Scientist: This site mixes exposed hydrophobic side chains with clustered carboxylates, so a binder has to cover greasy surface without stranding charges. The target is a polymerase nucleotidyl transferase domain-containing protein from Chloroflexota, and the binder is a nanobody, numbered sequentially rather than by an antibody scheme.

Target: MPHSKVTPKRQKLAVRRQSRNSKRAIPAITPIGSDAPVSKTLPKAVRRIVRELRPQKIILFGSYAYGNPTPDSDVDLLVIMESDAPRTERFLAVARLLRPRVFPLDLLVHTPKEIHHSLTHRDFFIQEITSRGKVLYERSG

Starting nanobody: QVQLVESGGGLVQAEGSLRLSCLVSGDISRLYVAGWYRQAPGKQREFVARINDADYTYYADSVRGRFTISKDNSKKTLYLQMGSLQPEDTAVYYCRLKGPNIYWGQGTQVTVSS

Computed backbone of the complex, before any changes:
């Protein structure tokens, strides 16, 4: 990760492109059947997940991160957390914290080891999520 | 490039069974979130069934107990086993895959005669 600007114009442009989605505000779309916009409900959901499960990272992807969401669009989340539990149990642990459901949800829950494997084995979906997605939470240290 | 091709549709008598398949080809490593939708003449496309990365399944109330969704990541194929078919199940059935984009198949016709 470059912290210095040794070649400022080229490095600044590359850094700006890499971080562009991270600076984008969460769209204020009110889902069908909800009384609050995702811009207000999603940060609350993230805080609950972080408090209860202590994940390494939470990434928003799909239309809310880099597209044009509509009121029937899913909120697409990748939660990266250490766990010895099977994928089904990890999914349920996160999913129950999001009840009652206030937005349509697509949820992926992967360990850091699984993400590393995907990134080294040409998993283009995970590659796009981790490169273009909006980081909603990242554990420091 | 990702392509979805449905197969297994056809004409069947009421109370009969069909198994739909959706073969996924192209740059996809696994079926993360996949599902079936259907559209009857003169109606809007409606949700039928969905299976996610954790193999959790969801069904429309109208098909719960009669239809079973499954997938095989090694064959990159999504399935819909349809039992106890009724005339109101007549529709074009579409598979849908969520990846870098939303991908849809061309559809396969299911016709249930009384």
């Amino acid at each position: 990760m470059p912290h210095s600007k040794v070649t400022p114009k080229r490095q600044k442009l590359a850094v700006r492109r890499q971080s562009r989605n991270s600076k984008r505000a969460i769209p204020a779309i009110t889902p069908i059947g909800s009384d609050a916009p995702v811009s207000k409900t999603l940060p609350k959901a993230v805080r609950r997940i972080v408090r209860e499960l202590r994940p390494q990272k939470i990434i928003l992807f799909g239309s809310y991160a880099y597209g044009n969401p509509t009121p029937d669009s899913d909120v697409d989340l990748l939660v990266i957390m250490e766990s010895d539990a099977p994928r089904t149990e990890r999914f349920l642990a996160v999913a129950r914290l999001l009840r009652p459901r206030v937005f349509p949800l697509d949820l992926l829950v992967h360990t850091p080891k699984e993400i590393h494997h995907s990134l080294t084995h040409r998993d283009f979906f995970i590659q796009e999520i981790t490169s273009r997605g909006k980081v909603l939470y990242e554990r420091s240290g | 490039q990702v392509q979805l091709v449905e197969s297994g549709g056809g004409l069947v008598q009421a109370e009969g069974s069909l198994r739909l398949s959706c073969l996924v080809s192209g740059d996809i490593s696994r079926l993360y979130v996949a599902g079936w939708y259907r559209q009857a003449p003169g109606k809007q496309r409606e949700f039928v069934a969905r299976i996610n990365d954790a193999d959790y399944t969801y069904y429309a109330d109208s098909v719960r107990g009669r239809f079973t969704i499954s997938k095989d990541n090694s064959k990159k194929t999504l399935y819909l086993q349809m039992g106890s078919l009724q005339p109101e199940d007549t529709a074009v059935y579409y598979c849908r895959l969520k990846g870098p984009n939303i991908y849809w198949g061309q559809g396969t016709q299911v016709t249930v005669s009384s």

Colleague: All the structures and binding effects here are computed, not measured.

Scientist: Is weaker binding expected from V33F in CDR1 together with G99D in CDR3?

Colleague: No, better binding is predicted, and this design becomes the running best. V33 only grazes the target's D106 and L108, whereas F33 rests against both, plus L107 and F125. D99 meets target F125 more fully than glycine does, and the binder's P100 gains contact with target E128. Fuller coverage of the hydrophobic surface probably helps, though neither mutation can take the credit alone.

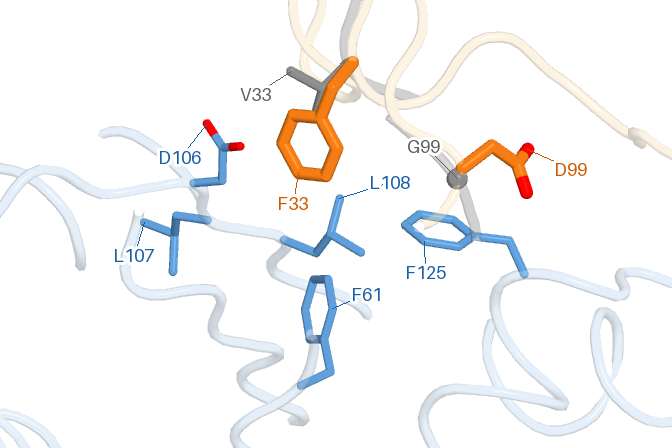
V33F and G99D near target D106, L107, L108 and F125, with old side chains gray, new ones orange and target residues blue. The close-ups each come from a single predicted structure, whose polar contacts are dashed; only those that persist from model to model count as bonds in the text.

Scientist: On that background, are Y32F and P100F a good idea or a bad one?

Colleague: A bad one, as predicted binding drops. F32 stays against the target's L108, F125 and I126 but lacks the hydroxyl that hydrogen-bonds to D123. F100 adds target F124 to proline's contacts with F125 and E128. The lost bond is a plausible cause, but the pair leaves that open.

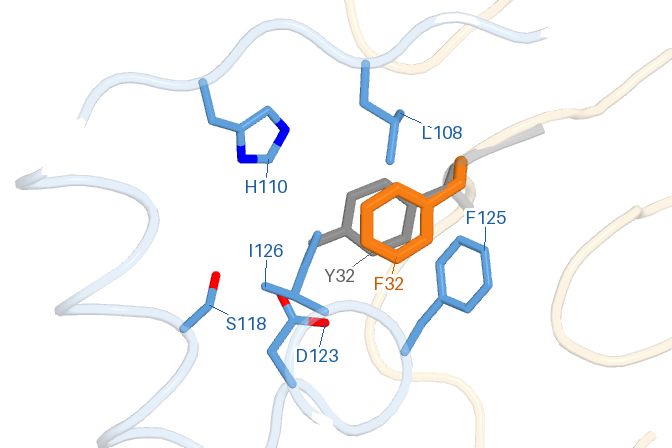
Y32F among target L108, D123, F125 and I126.

Scientist: Does Y32K with D53M, in CDR2, weaken or strengthen binding?

Colleague: It greatly weakens predicted binding. In the running best, Y32 bonds to target D123, while D53 forms a salt bridge with target R87 and a hydrogen bond with H110. With both replaced, the nanobody cannot be placed reliably, so its new contacts are unknown.

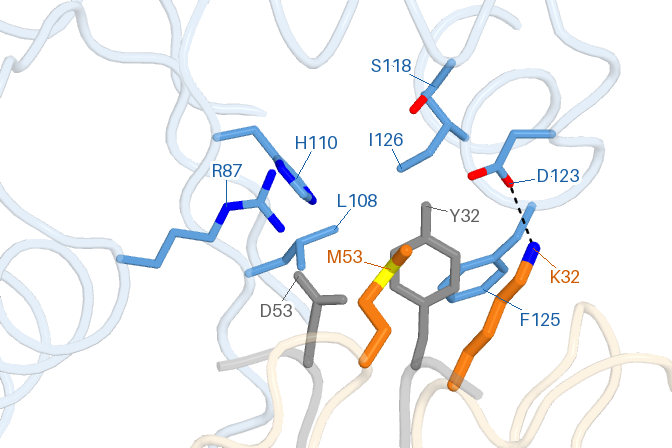
Y32K and D53M with target R87, L108, H110, D123 and F125.

Scientist: What would you expect from S29I with K98G?

Colleague: Much weaker binding is predicted. K98 forms salt bridges with the target's D74, D76 and D106, and glycine makes no lasting contact. I29 still touches target D123 but loses serine's hydrogen bond. New bridges appear, from binder D27 to target R122 and binder R50 to target D74, but apparently cannot compensate.

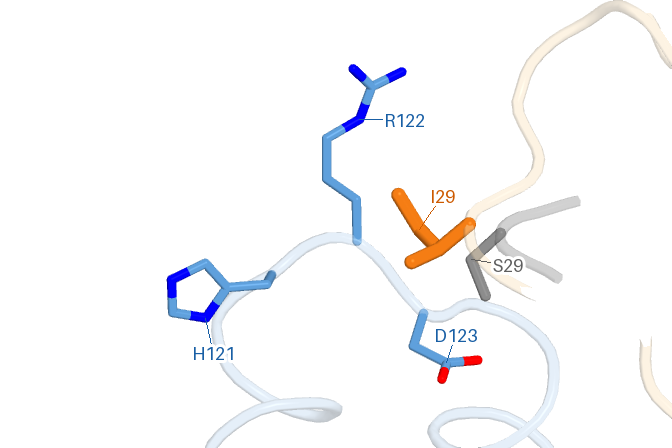
S29I beside target H121, R122 and D123.

Scientist: How would you characterise the effect of Y32W?

Colleague: Unfavourable: modelled binding suffers. Tryptophan keeps tyrosine's neighbours and also reaches target H110, yet the hydrogen bond to D123 disappears. That suggests a well-placed donor is worth more here than a larger ring.

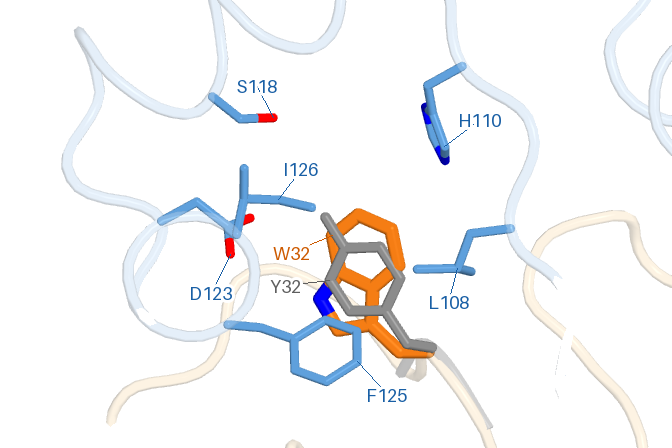
Y32W among target L108, H110, D123, F125 and I126.

Scientist: Is N52L with A54E expected to bind less well than the running best?

Colleague: Yes, far weaker binding is predicted. L52 lies against target F91, which asparagine only brushes. E54 keeps alanine's contacts with target R87 and F91, but the backbone hydrogen bond to T88 is gone. Larger side chains may displace the loop, though either mutation could be responsible.

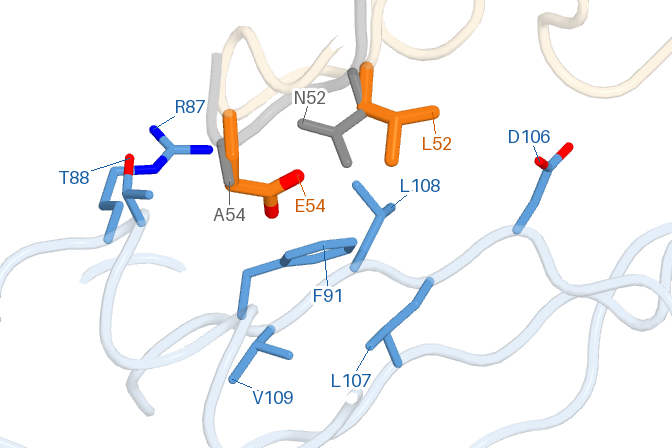
N52L and A54E near target R87, T88 and F91.

Scientist: Is S29Q a good or bad idea for binding?

Colleague: Neither, really, since predicted binding holds steady, and the running best stays. Glutamine gives up the hydrogen bond to target D123 and lies against R122 and D123. Serine's bond seems dispensable, or else the added contacts offset its loss.

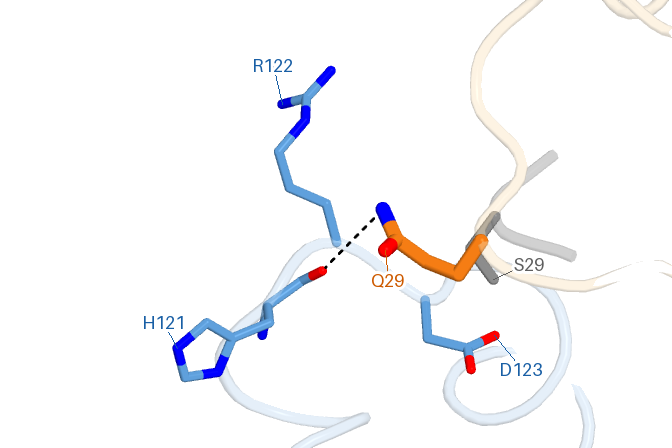
S29Q beside target H121, R122 and D123.

Scientist: Do D53S and D99M together strengthen binding or weaken it?

Colleague: They weaken it sharply in the prediction. Serine hardly reaches the target's R87, L108 and H110, losing aspartate's salt bridge and hydrogen bond. M99 touches target F125 just as D99 does, so the contacts point toward position 53 without proving it.

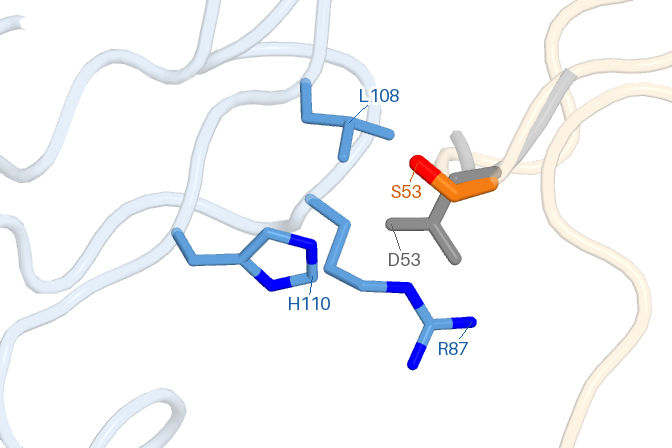
D53S near target R87, L108 and H110.

Scientist: What, if anything, should R30N with K98R do?

Colleague: Probably nothing to predicted binding, so neither is carried forward. N30 removes a positive charge from near target R87. R98 bridges to target D76 and D106 and touches F125, but loses D74, and the nanobody shifts. Arginine seems a workable cation here, although a gain and a loss could be cancelling.

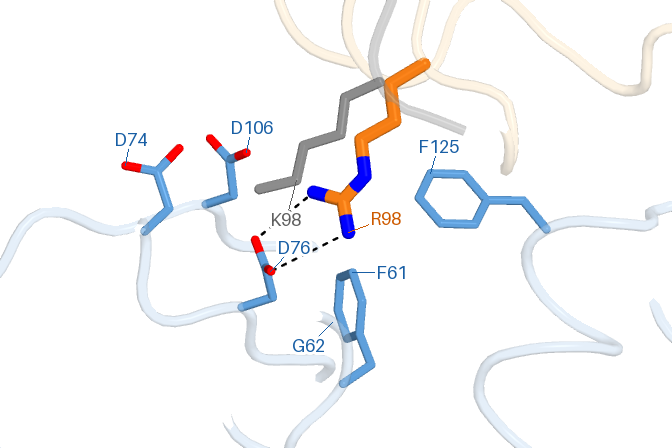
K98R near target D74, D76, D106 and F125.

Scientist: Characterise the effect of Y32F on its own.

Colleague: Unfavourable: computed binding falls. The ring still contacts target L108, D123, F125 and I126, but the hydrogen bond is lost and the binder sits differently. Only the hydroxyl has been removed, which supports the inference from tryptophan that its bond to D123 matters.

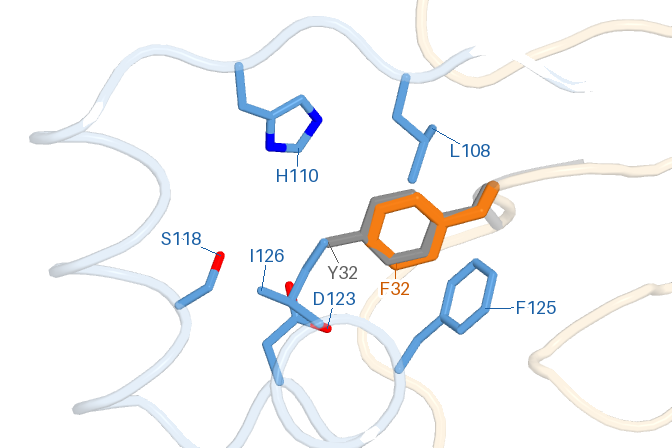
Y32F with target L108, H110, D123, F125 and I126.

Scientist: Would you anticipate a loss from Y103S, in CDR3?

Colleague: No, comparable binding is expected. Neither side chain makes a persistent contact with the target, which probably explains the indifference. The running best keeps Y103.

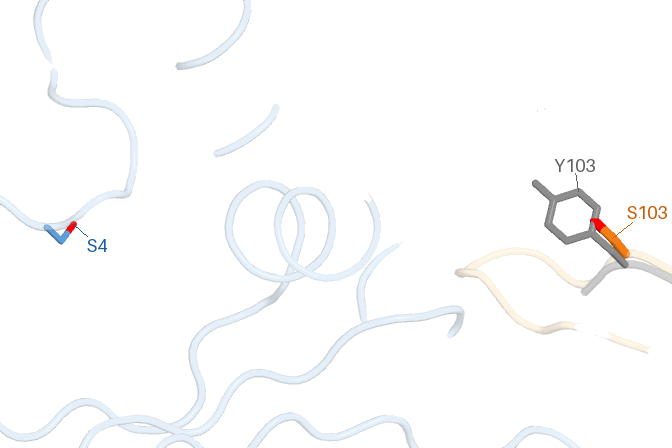
Y103S shown with target S4.

Scientist: What about D53S alone, good idea or bad?

Colleague: Bad, with a large drop in predicted binding. Serine finds a hydrogen bond to the backbone of target L107, but gives up aspartate's contacts with R87, L108 and H110. This mutation is enough to do the damage, presumably because a short, neutral side chain cannot replace a carboxylate beside arginine.

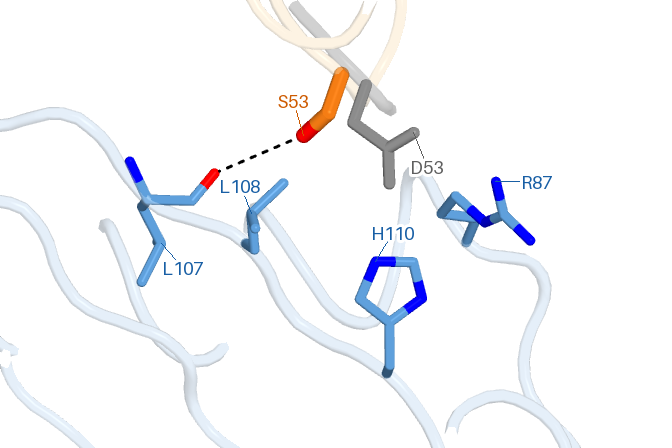
D53S with target R87, L107, L108 and H110.

Scientist: Does Y32V with F33K weaken or strengthen binding?

Colleague: It weakens predicted binding severely, and no trustworthy arrangement of the complex emerges. Both original rings lie against target L108 and F125, so I infer that replacing them dismantles the hydrophobic centre of the interface.

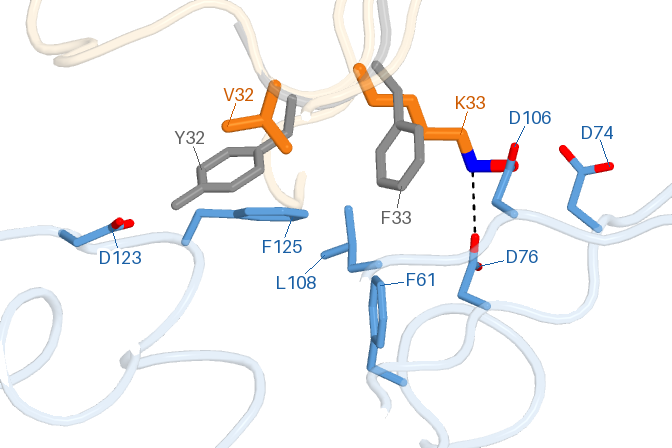
Y32V and F33K with target D106, L108, D123 and F125.

Scientist: What do you expect F33R with Y103T to do?

Colleague: Weaker binding is expected. R33 gains salt bridges to target D76 and D106 and still touches F125, but loses phenylalanine's contacts with L107 and L108. Position 103 again has no stable contact, so the likelier cause is that charge pairing at 33 does not repay the lost hydrophobic packing.

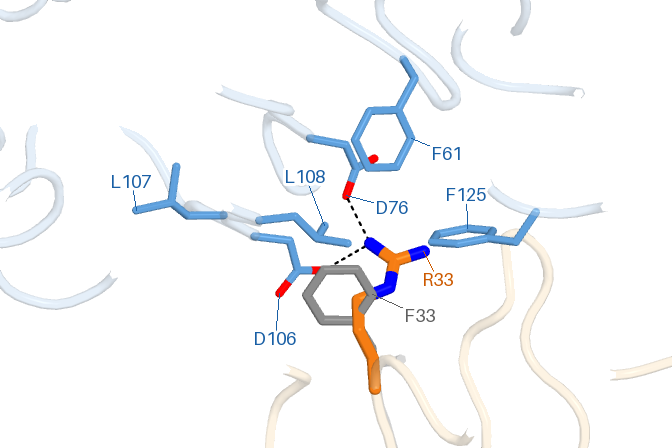
F33R near target D76, D106, L107, L108 and F125.

Scientist: How would you describe the effect of S29K with K98N?

Colleague: Very unfavourable for modelled binding. N98 merely skims target D76 and F125, with none of lysine's salt bridges. K29 contacts target R122 and D123, much as the tolerated glutamine does. That makes the missing cation at 98 the main suspect, consistent with the glycine and arginine designs.

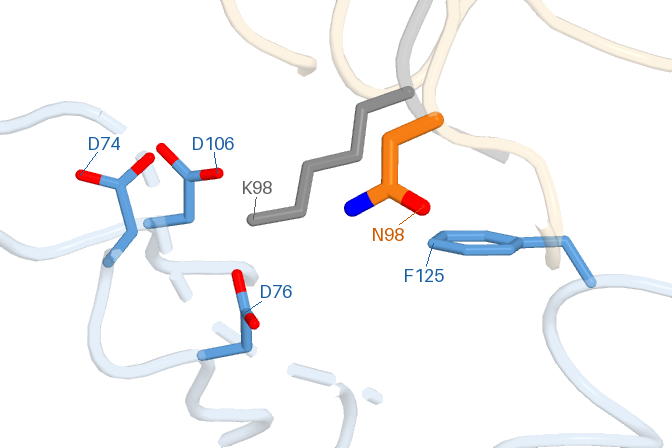
K98N near target D74, D76, D106 and F125.

Scientist: Would Y32A with F33A be expected to bind less well than the running best?

Colleague: Yes, much weaker binding is predicted, and the nanobody's placement is too uncertain to describe. Methyl groups presumably cannot cover target L108 and F125 as the rings do. No charge is introduced this time, so losing the aromatic pair appears sufficient.

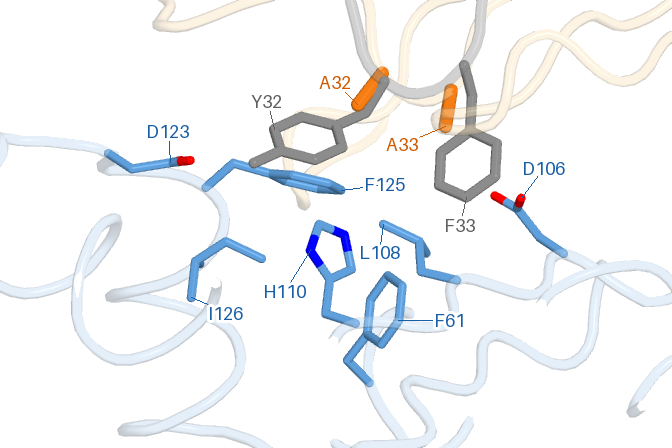
Y32A and F33A with target D106, L108, D123, F125 and I126.

Scientist: Is P100L a good idea or a bad one?

Colleague: A good one: predicted affinity rises, and this becomes the running best. Leucine keeps proline's contacts with target F125 and E128 and adds F124. Elsewhere, binder Y32 gains target H110, binder F33 gains target F61, and binder S29 moves its hydrogen bond from target D123 to the backbone of R122. Extra hydrophobic contact or a freer backbone may explain the gain. F100 also reaches F124, but appears only alongside Y32F, which is unfavourable by itself.

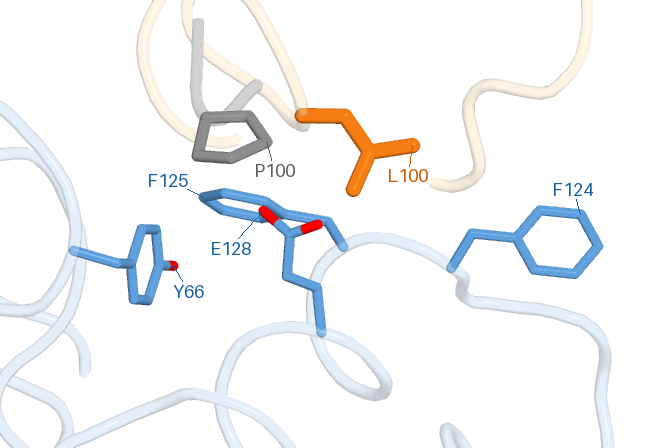
P100L near target F124, F125 and E128.

Scientist: Which design is best overall?

Colleague: The one carrying V33F, G99D and P100L. It is predicted to bind far better than the start, with a confidently modelled interface.

Its sequence: QVQLVESGGGLVQAEGSLRLSCLVSGDISRLYFAGWYRQAPGKQREFVARINDADYTYYADSVRGRFTISKDNSKKTLYLQMGSLQPEDTAVYYCRLKDLNIYWGQGTQVTVSS

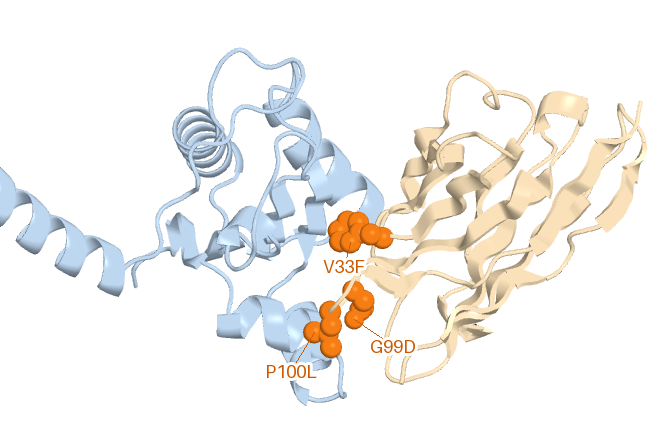
The whole final complex, with the target pale blue, the binder pale orange and the side chains from V33F, G99D and P100L as orange spheres.

Scientist: So what does this target want from a binder?

Colleague: The predictions favor an aromatic pair in CDR1 over the target's L108 and F125: tyrosine at 32, with its hydroxyl bonded to target D123, and phenylalanine at 33. They favor complementary charges around that pair, with aspartate at 53 facing target R87 and H110, and lysine, or perhaps arginine, at 98 facing the acidic cluster. Leucine at 100 extends the hydrophobic coverage to target F124.

They disfavor removing the hydroxyl at 32, replacing the rings with small or charged side chains, neutralising 53 or 98, and changing 52 and 54 together to leucine and glutamate, though several of those lessons rest on paired mutations. Binder positions 29 and 103 look more forgiving. Added contact is predicted to pay when the polar anchors at 32, 53, 54 and 98 stay intact.